# Editing a minibinder against an Arthrobacter UspA domain protein

Our starting design is a 90-residue minibinder that lays its first strand alongside a strand of its target, a UspA domain-containing protein from Arthrobacter. Every structure and effect here comes from comparing computed models, and none is measured.

Target: MTPESEPVRIVVGVDGSANSVHALHQAERIATALKGRVEAVTCWDYPSIWAEPMALGPEDLEAEAKTALSESIEAAFGTNTPENLDSKLLHAPARPALIEASRDAAMLVVGRRGRGGFAGLRIGSVSSACISHALCPVLVVHADEDSDDLLGHAT

Starting binder: HHLQTIYYKGQRIEVDEVDGVLRVRAFDMDDDPETAKPLYELRMDADGNLRKFDADGEEEEVDFSEDRPFTFSRSDDGKYVFFANPAYHQ

Predicted starting complex, target first:
Amino acid sequence: MTPESEPVRIVVGVDGSANSVHALHQAERIATALKGRVEAVTCWDYPSIWAEPMALGPEDLEAEAKTALSESIEAAFGTNTPENLDSKLLHAPARPALIEASRDAAMLVVGRRGRGGFAGLRIGSVSSACISHALCPVLVVHADEDSDDLLGHAT
Amino acid sequence: HHLQTIYYKGQRIEVDEVDGVLRVRAFDMDDDPETAKPLYELRMDADGNLRKFDADGEEEEVDFSEDRPFTFSRSDDGKYVFFANPAYHQ
């Protein structure tokens, strides 16, 4: 609860990938510098009825998402969870949920690729949608800072 | 060295450090990242002095009255440039 104004909110999309762990760490540093908060968001949803049927029930999909969120936070911060971190598990498609969250955020932080990234893709589908449609600046992070510097920065 | 890649309002903004100077290059996000020329470049030294260059590399006057869609500043350790939606500044 803020007195007269809302604190700066940095939203982070978290999917359990190494990029999400890096995204959490960078978001926390930015939020702390701005005297704001980090909101870590993991989304889960059912596949559409035109997709291949799944054996998992709603409790299993939600539990997997909750585990991915908690494991990512633990991987980023260990036992010292930052006091300015809130986490949120949403039953919603990730792309529209993160775009909507950007409306009230100072910055949205996402990994360059998510859990299901394919070889040959530079930007994952969630990140691509955020880049195109977010209502705030989008910081795109990559866990391995060394090997990808060659993509656009010849020395 | 490379610090950040930020996307906002159709621009891909690459932030790196060259000899202690922050270099902020803005590209059209639809351009091929391997061949694109920057739309503009900003350079900020350690003292916060800002210089601007156009697409041809010619230095321009920095217009501080310009309505920017974001603010930026440098972290104390020099590793992050903070971009934020101005609507959330106090």

Binder T5 and Y7 make backbone hydrogen bonds with target V140 and V138, respectively. Around this pairing, binder Q4 and I6 rest on target L139, Y7 on target I131 and V140, and Y8 on target C136 and P137. Binder M29 reaches target I131 from a loop.

Further along the binder, D77 forms a salt bridge with target R29, while Y80 and F82 in strand 7 lean on the helix carrying it. Binder N85 and Y88 meet the target loop around A106. This design is the current lead, and all edits are to the binder.

## T5S+M29I+F82L

If the current lead acquires T5S+M29I+F82L, which way does binding move? Downward, the prediction says.

S5 keeps the backbone bond to target V140, and I29 still meets target I131. L82, however, loses phenylalanine's hold on target I30 and A33, and as the binder shifts, its Y88 loses contacts with the target loop. Poorer packing may be the cost, but no single edit can be blamed.

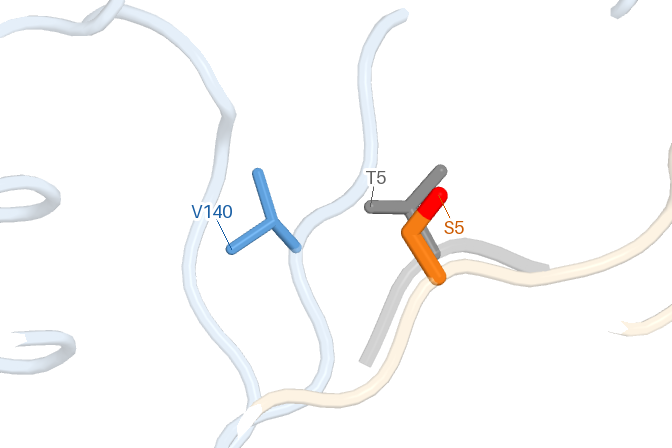
T5S beside target V140, with the old side chain gray, the new one orange and the target's residues blue. These views use one predicted model apiece and draw its polar contacts as dashes; the text counts only contacts that most of the models share.

## P33I+F82M+Y88D

Does P33I+F82M+Y88D make a better, worse or equivalent binder? An equivalent one, as modelled.

Binder loop position 33 has no steady contact either way. Flexible, nonpolar M82 stays on the target helix, now at A33 and L34. D88 gives up tyrosine's contacts with target V8 and D104 through A106, while binder F83 gains target M107 in a shifted pose. Either the changes cancel or Y88 contributes little.

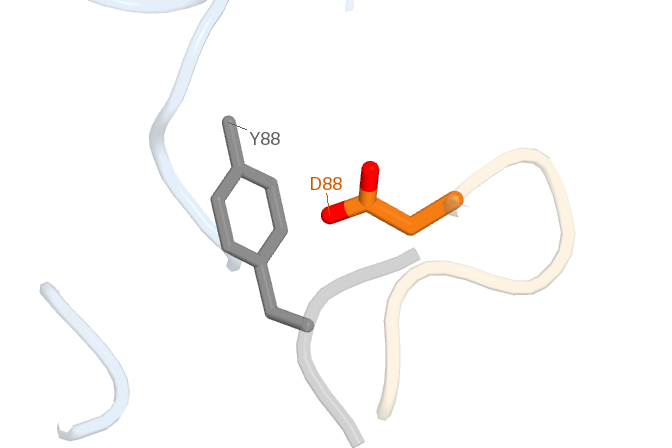
Y88D, with the old binder laid onto the new pose and no target residue near enough to draw.

## Y80W

Does Y80W leave the target held more firmly? No, the predicted hold is about the same.

Y80 lies against target Q26 and R29, whereas the bulkier W80 finds no lasting partner. Strand 7 resettles: binder F82 leaves the helix, F83 meets target L34 and A84 meets target P137. This strand seems to have several comparable ways to sit.

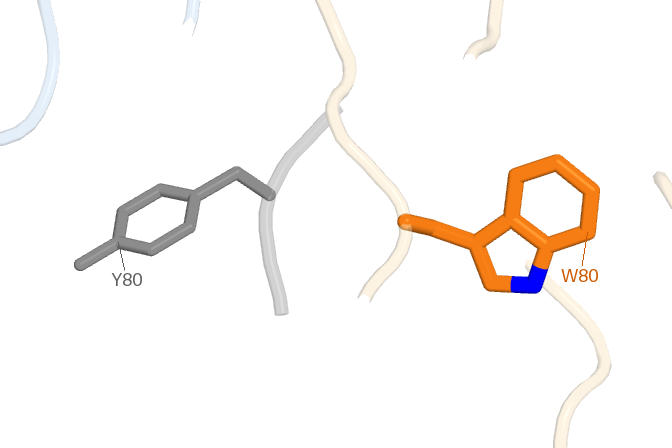
Y80W, with the old binder superimposed on the new pose and no target residue in drawing range.

## N85V

Where should N85V rank against the current lead? Level with it in computed binding.

Valine loses this loop position's backbone bond and packing with target A106, and binder Y88 slips off target A105 and A106 as the pose moves. These loop contacts appear dispensable.

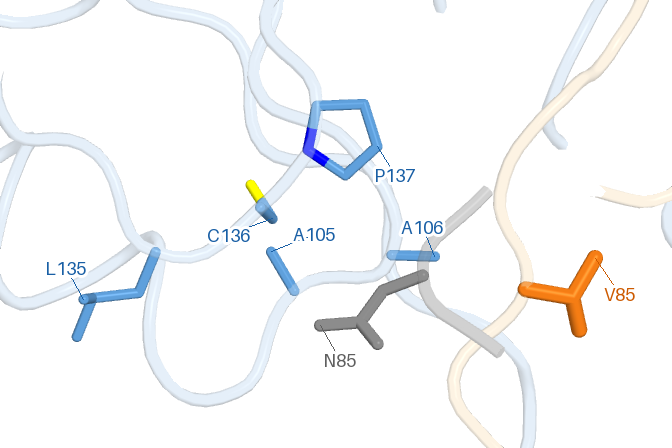
N85V with target A105, A106, L135, C136 and P137.

## E34D+F83L+Y88Q

Can we call E34D+F83L+Y88Q beneficial? No, it is predicted to make little difference.

Binder loop position 34 stays off the interface. F83 only grazes target A106, M107 and P137, and L83 grazes just M107. The pose shifts and Q88 drops all of tyrosine's contacts, again suggesting that they matter little.

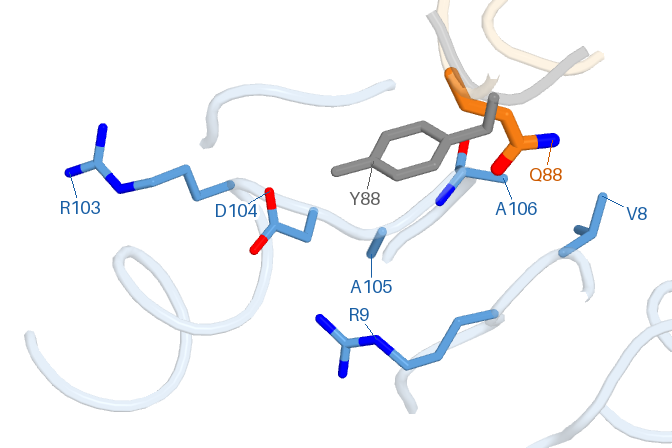
Y88Q with target V8, R9 and R103 through A106.

## Y7N+M29W+Y88E

Does Y7N+M29W+Y88E strengthen binding? No, predicted binding becomes far weaker.

The mutant cannot be placed reliably, so we must reason from the old contacts. Small, polar asparagine replaces a ring covering target I131 and V140, and tryptophan may crowd that same I131. Since binder position 88 has already accepted an acid, the other two edits are likelier causes.

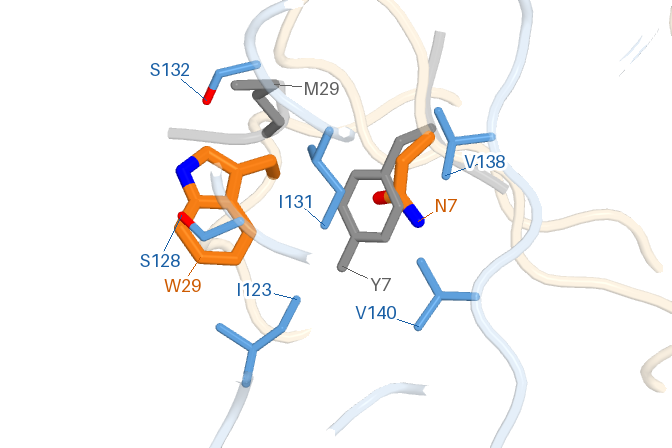
Y7N+M29W with target residues including I131, V138 and V140.

## Y7F

Suppose the current lead takes Y7F: where does binding go? Probably nowhere, as the prediction stays flat.

F7 preserves both the packing against target I131 and V140 and the backbone bond to target V138, though a shift costs binder Y88 its hydrogen bond. The hydroxyl seems unnecessary, which makes sense on a nonpolar patch.

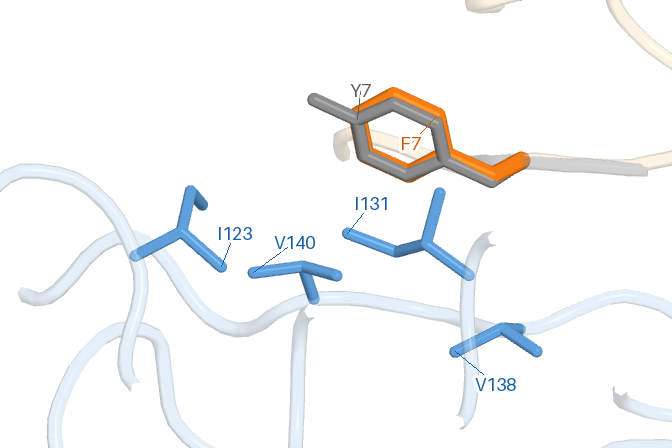
Y7F with target I123, I131, V138 and V140.

## T5I

Is the T5I mutant better, worse or equivalent? Equivalent, by the calculation.

The bond to target V140 uses the backbone, so isoleucine makes it just as threonine and serine do. Strand 7 trades contacts in a new pose: binder Y80 leaves the target helix and F82 loses target I30, while binder V81, F83 and A84 gain target I30, L34 and P137, respectively.

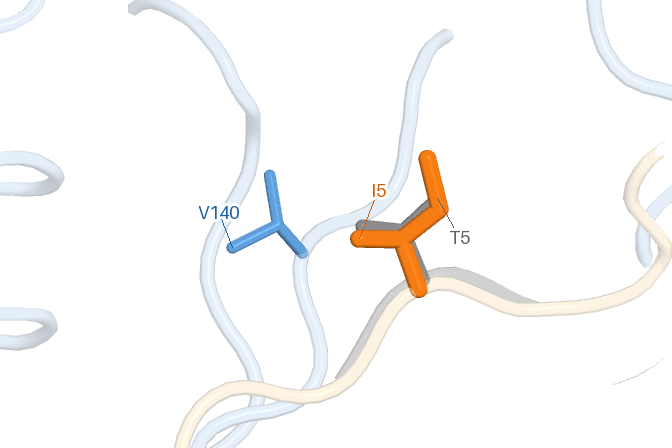
T5I beside target V140.

## H2R+Y8E+Y88T

Would H2R+Y8E+Y88T grip the target more firmly? No, far less firmly, according to the model.

No dependable arrangement emerges. Binder H2 has no steady contact to lose, and Y88 has been replaceable. Suspicion therefore falls on Y8E, which puts a negative charge where a ring covers nonpolar target C136 and P137, though this mutant does not isolate it.

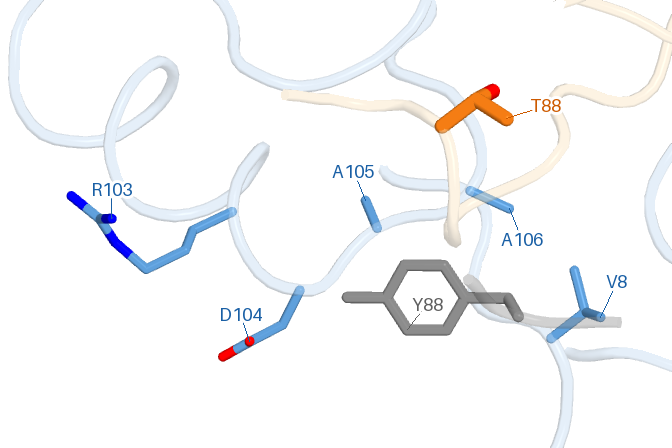
Y88T, with the mutant laid onto the earlier design's pose near target V8 and R103 through A106.

## A84K

How does A84K rank beside the current lead? Below it in predicted binding.

A84, in strand 7, sits just within reach of target A106 and P137. Lysine makes no stable contact, and the binder shifts: its Y80 trades target Q26 for I30, its F82 loses I30 and its Y88 loses a hydrogen bond. A long, charged side chain probably fits poorly here.

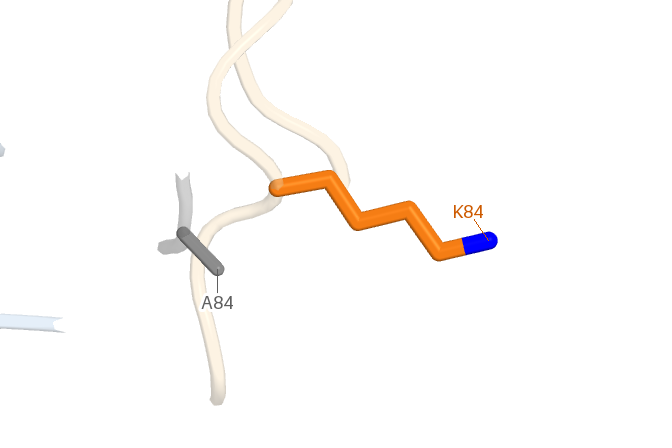
A84K, with the old binder laid onto the new pose and no target residue close enough to show.

## Y8R

Does Y8R help the binder engage its target? No, the modelled effect is harmful.

Arginine keeps target P137 but loses C136, and strand 7 moves, with binder V81 and F83 gaining helix contacts as Y80 and F82 lose some. A flexible, charged chain may cover the target's proline less well than a flat ring.

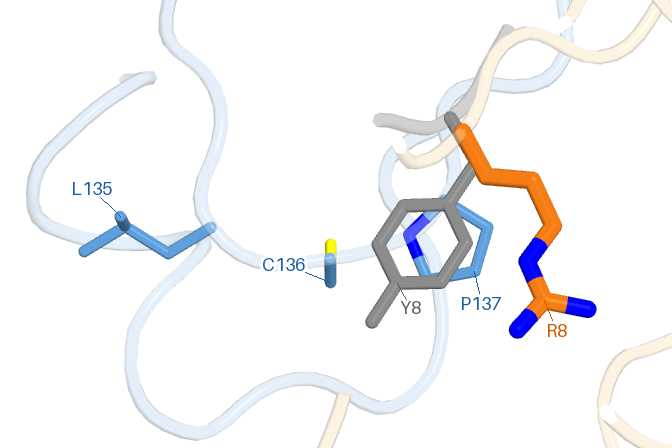
Y8R with target L135, C136 and P137.

## I6V+Y8H+F83H

Is binding stronger with I6V+Y8H+F83H? Yes, it is predicted to strengthen, and this mutant becomes the current lead.

V6 keeps target L139 and adds M107. H8 retains a ring against target P137, though it loses C136. H83 settles on target I30 and L34, whereas F83 only skims another patch. In the shifted pose, binder H2 and T5 gain hydrogen bonds to target H142, while binder M29 and Y80 loosen. Smaller side chains may let both strands seat better, but the credit belongs to the set.

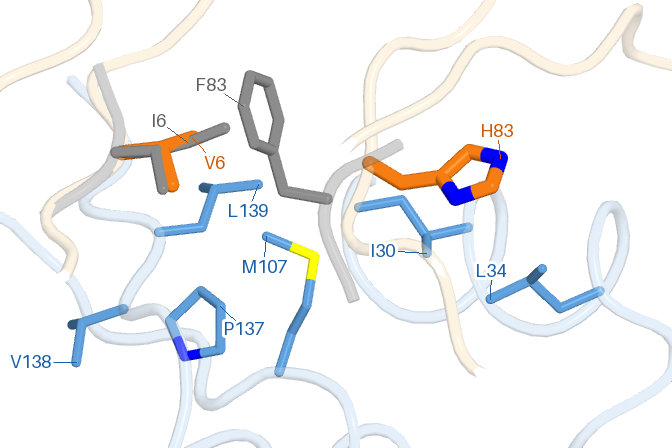
I6V+F83H with target I30, L34, M107, P137, V138 and L139.

## M29I+F82L+A84G

If we add M29I+F82L+A84G, which way does binding go? Sharply downward, in the prediction.

Binder positions 29 and 82 make only glancing contact before and after. A84, however, now rests on target M107, which glycine merely brushes. The pose moves, and although binder H8 gains target C136, the bonds to target H142 vanish. Glycine removes a methyl group and may loosen the strand, but M29I+F82L also appears in an earlier losing mutant, so the cause remains open.

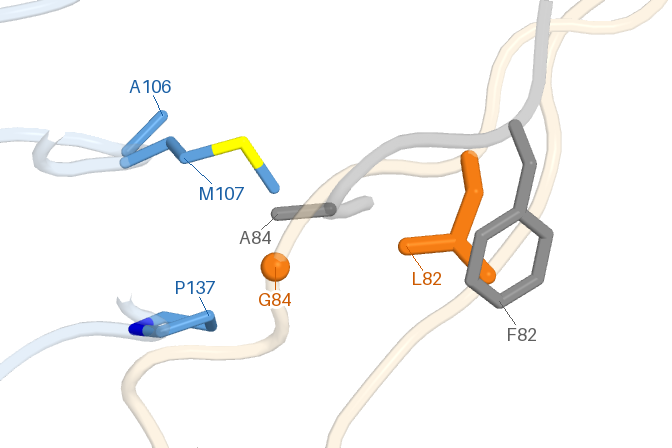
A84G+F82L with target A106, M107 and P137.

## H89R

How would you judge H89R: better, worse or equivalent? Equivalent in computed binding.

Neither side chain at this loop position holds on to the target, so the added charge has no evident partner there. The current lead keeps H89.

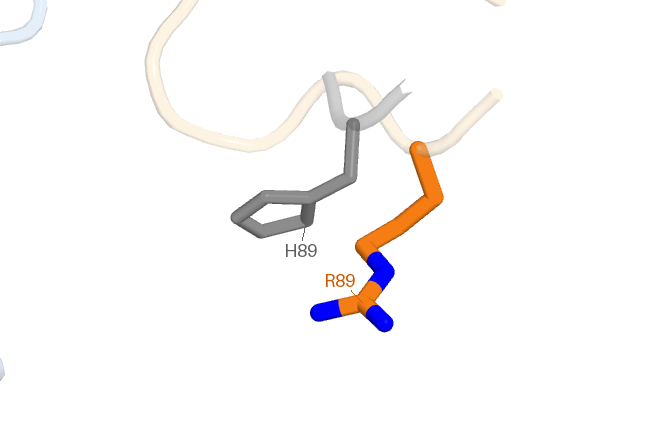
H89R, with no target residue near enough to draw.

## R68Y

Might R68Y leave the target more firmly bound? Yes, the predicted hold is firmer, and the edit joins the current lead.

Neither arginine nor tyrosine in this loop makes steady contact with the target, and binder H2 and T5 actually lose their bonds to target H142. The contacts do not explain the gain, though they suggest those bonds are optional.

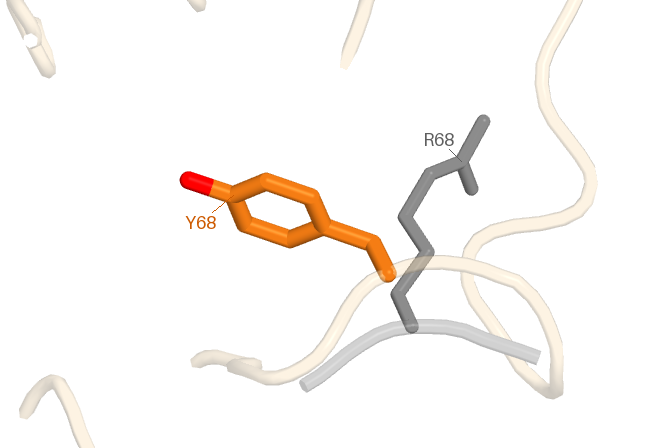
R68Y, with no target residue in drawing range.

## T5M+Y7W+Y80S

Where does T5M+Y7W+Y80S stand relative to the current lead? Far below it in modelled binding.

The mutant's placement is too uncertain to read contacts from. Binder position 5 has tolerated isoleucine, and Y80 by now only grazes target R29. That makes Y7W the main suspect, perhaps because its double ring is too large for the site at target I131 and V140.

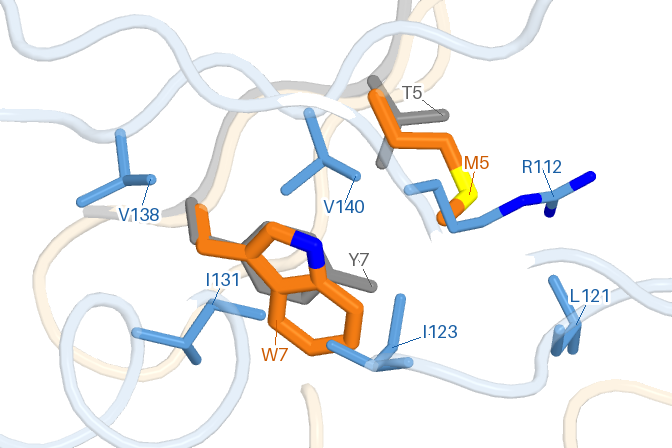
Y7W+T5M with target residues including I123, I131, V138 and V140.

## H83F

Can H83F be counted as beneficial? No, it is predicted to be strongly detrimental.

H83 lies against target I30 and L34, but phenylalanine goes to target M107 instead. Binder V6 and A84 both lose M107, and binder F70 loses target P137. The larger, more hydrophobic ring seems to displace its neighbours. This single reversal shows that histidine matters in the current lead.

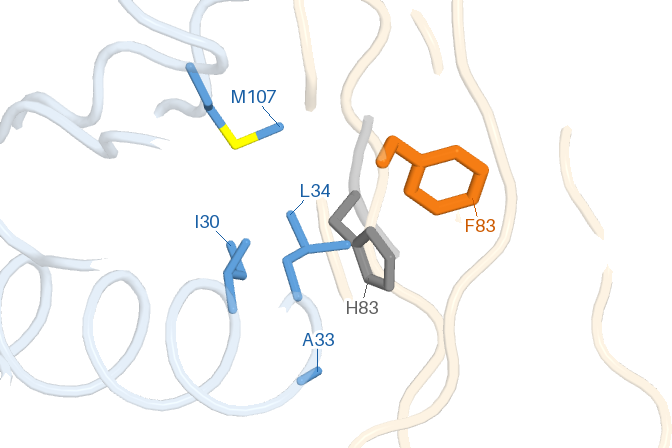
H83F with target I30, A33, L34 and M107.

## What this target wants

The best design carries I6V+Y8H+R68Y+F83H. It is predicted to bind far better than the start, with a confidently modelled interface.

Final binder: HHLQTVYHKGQRIEVDEVDGVLRVRAFDMDDDPETAKPLYELRMDADGNLRKFDADGEEEEVDFSEDYPFTFSRSDDGKYVFHANPAYHQ

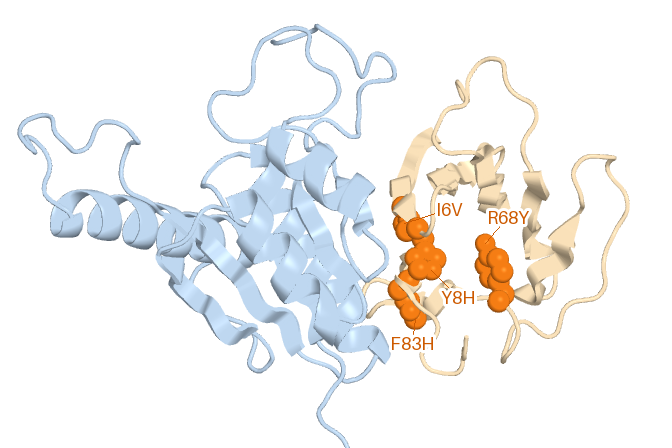
The whole final complex, with the target pale blue, the binder pale orange and side chains that differ from the start as orange spheres.

The predictions favor a binder strand paired with target V140 and V138 through the backbone of positions 5 and 7. Along it, they favor tyrosine or phenylalanine at 7 over target I131 and V140, a compact nonpolar residue at 6 against target M107 and L139, and a ring at 8 on target P137. Binder Q4, M29 and F70 add packing around this pairing.

In strand 7, they favor histidine at 83 against target I30 and L34, and alanine at 84 against target A106 and M107. Binder V81 and P86 extend the contact along the helix, and binder S75 hydrogen-bonds to target R29. Tyrosine at binder position 68 is favored for reasons the contacts leave unclear, while positions 80, 85, 88 and 89 tolerate change.

The predictions argue against arginine at binder position 8, lysine at 84 and a return to phenylalanine at 83. Less certainly, because these occur only in combinations, they also disfavor glutamate at 8, asparagine or tryptophan at 7, glycine at 84 and the pair M29I+F82L.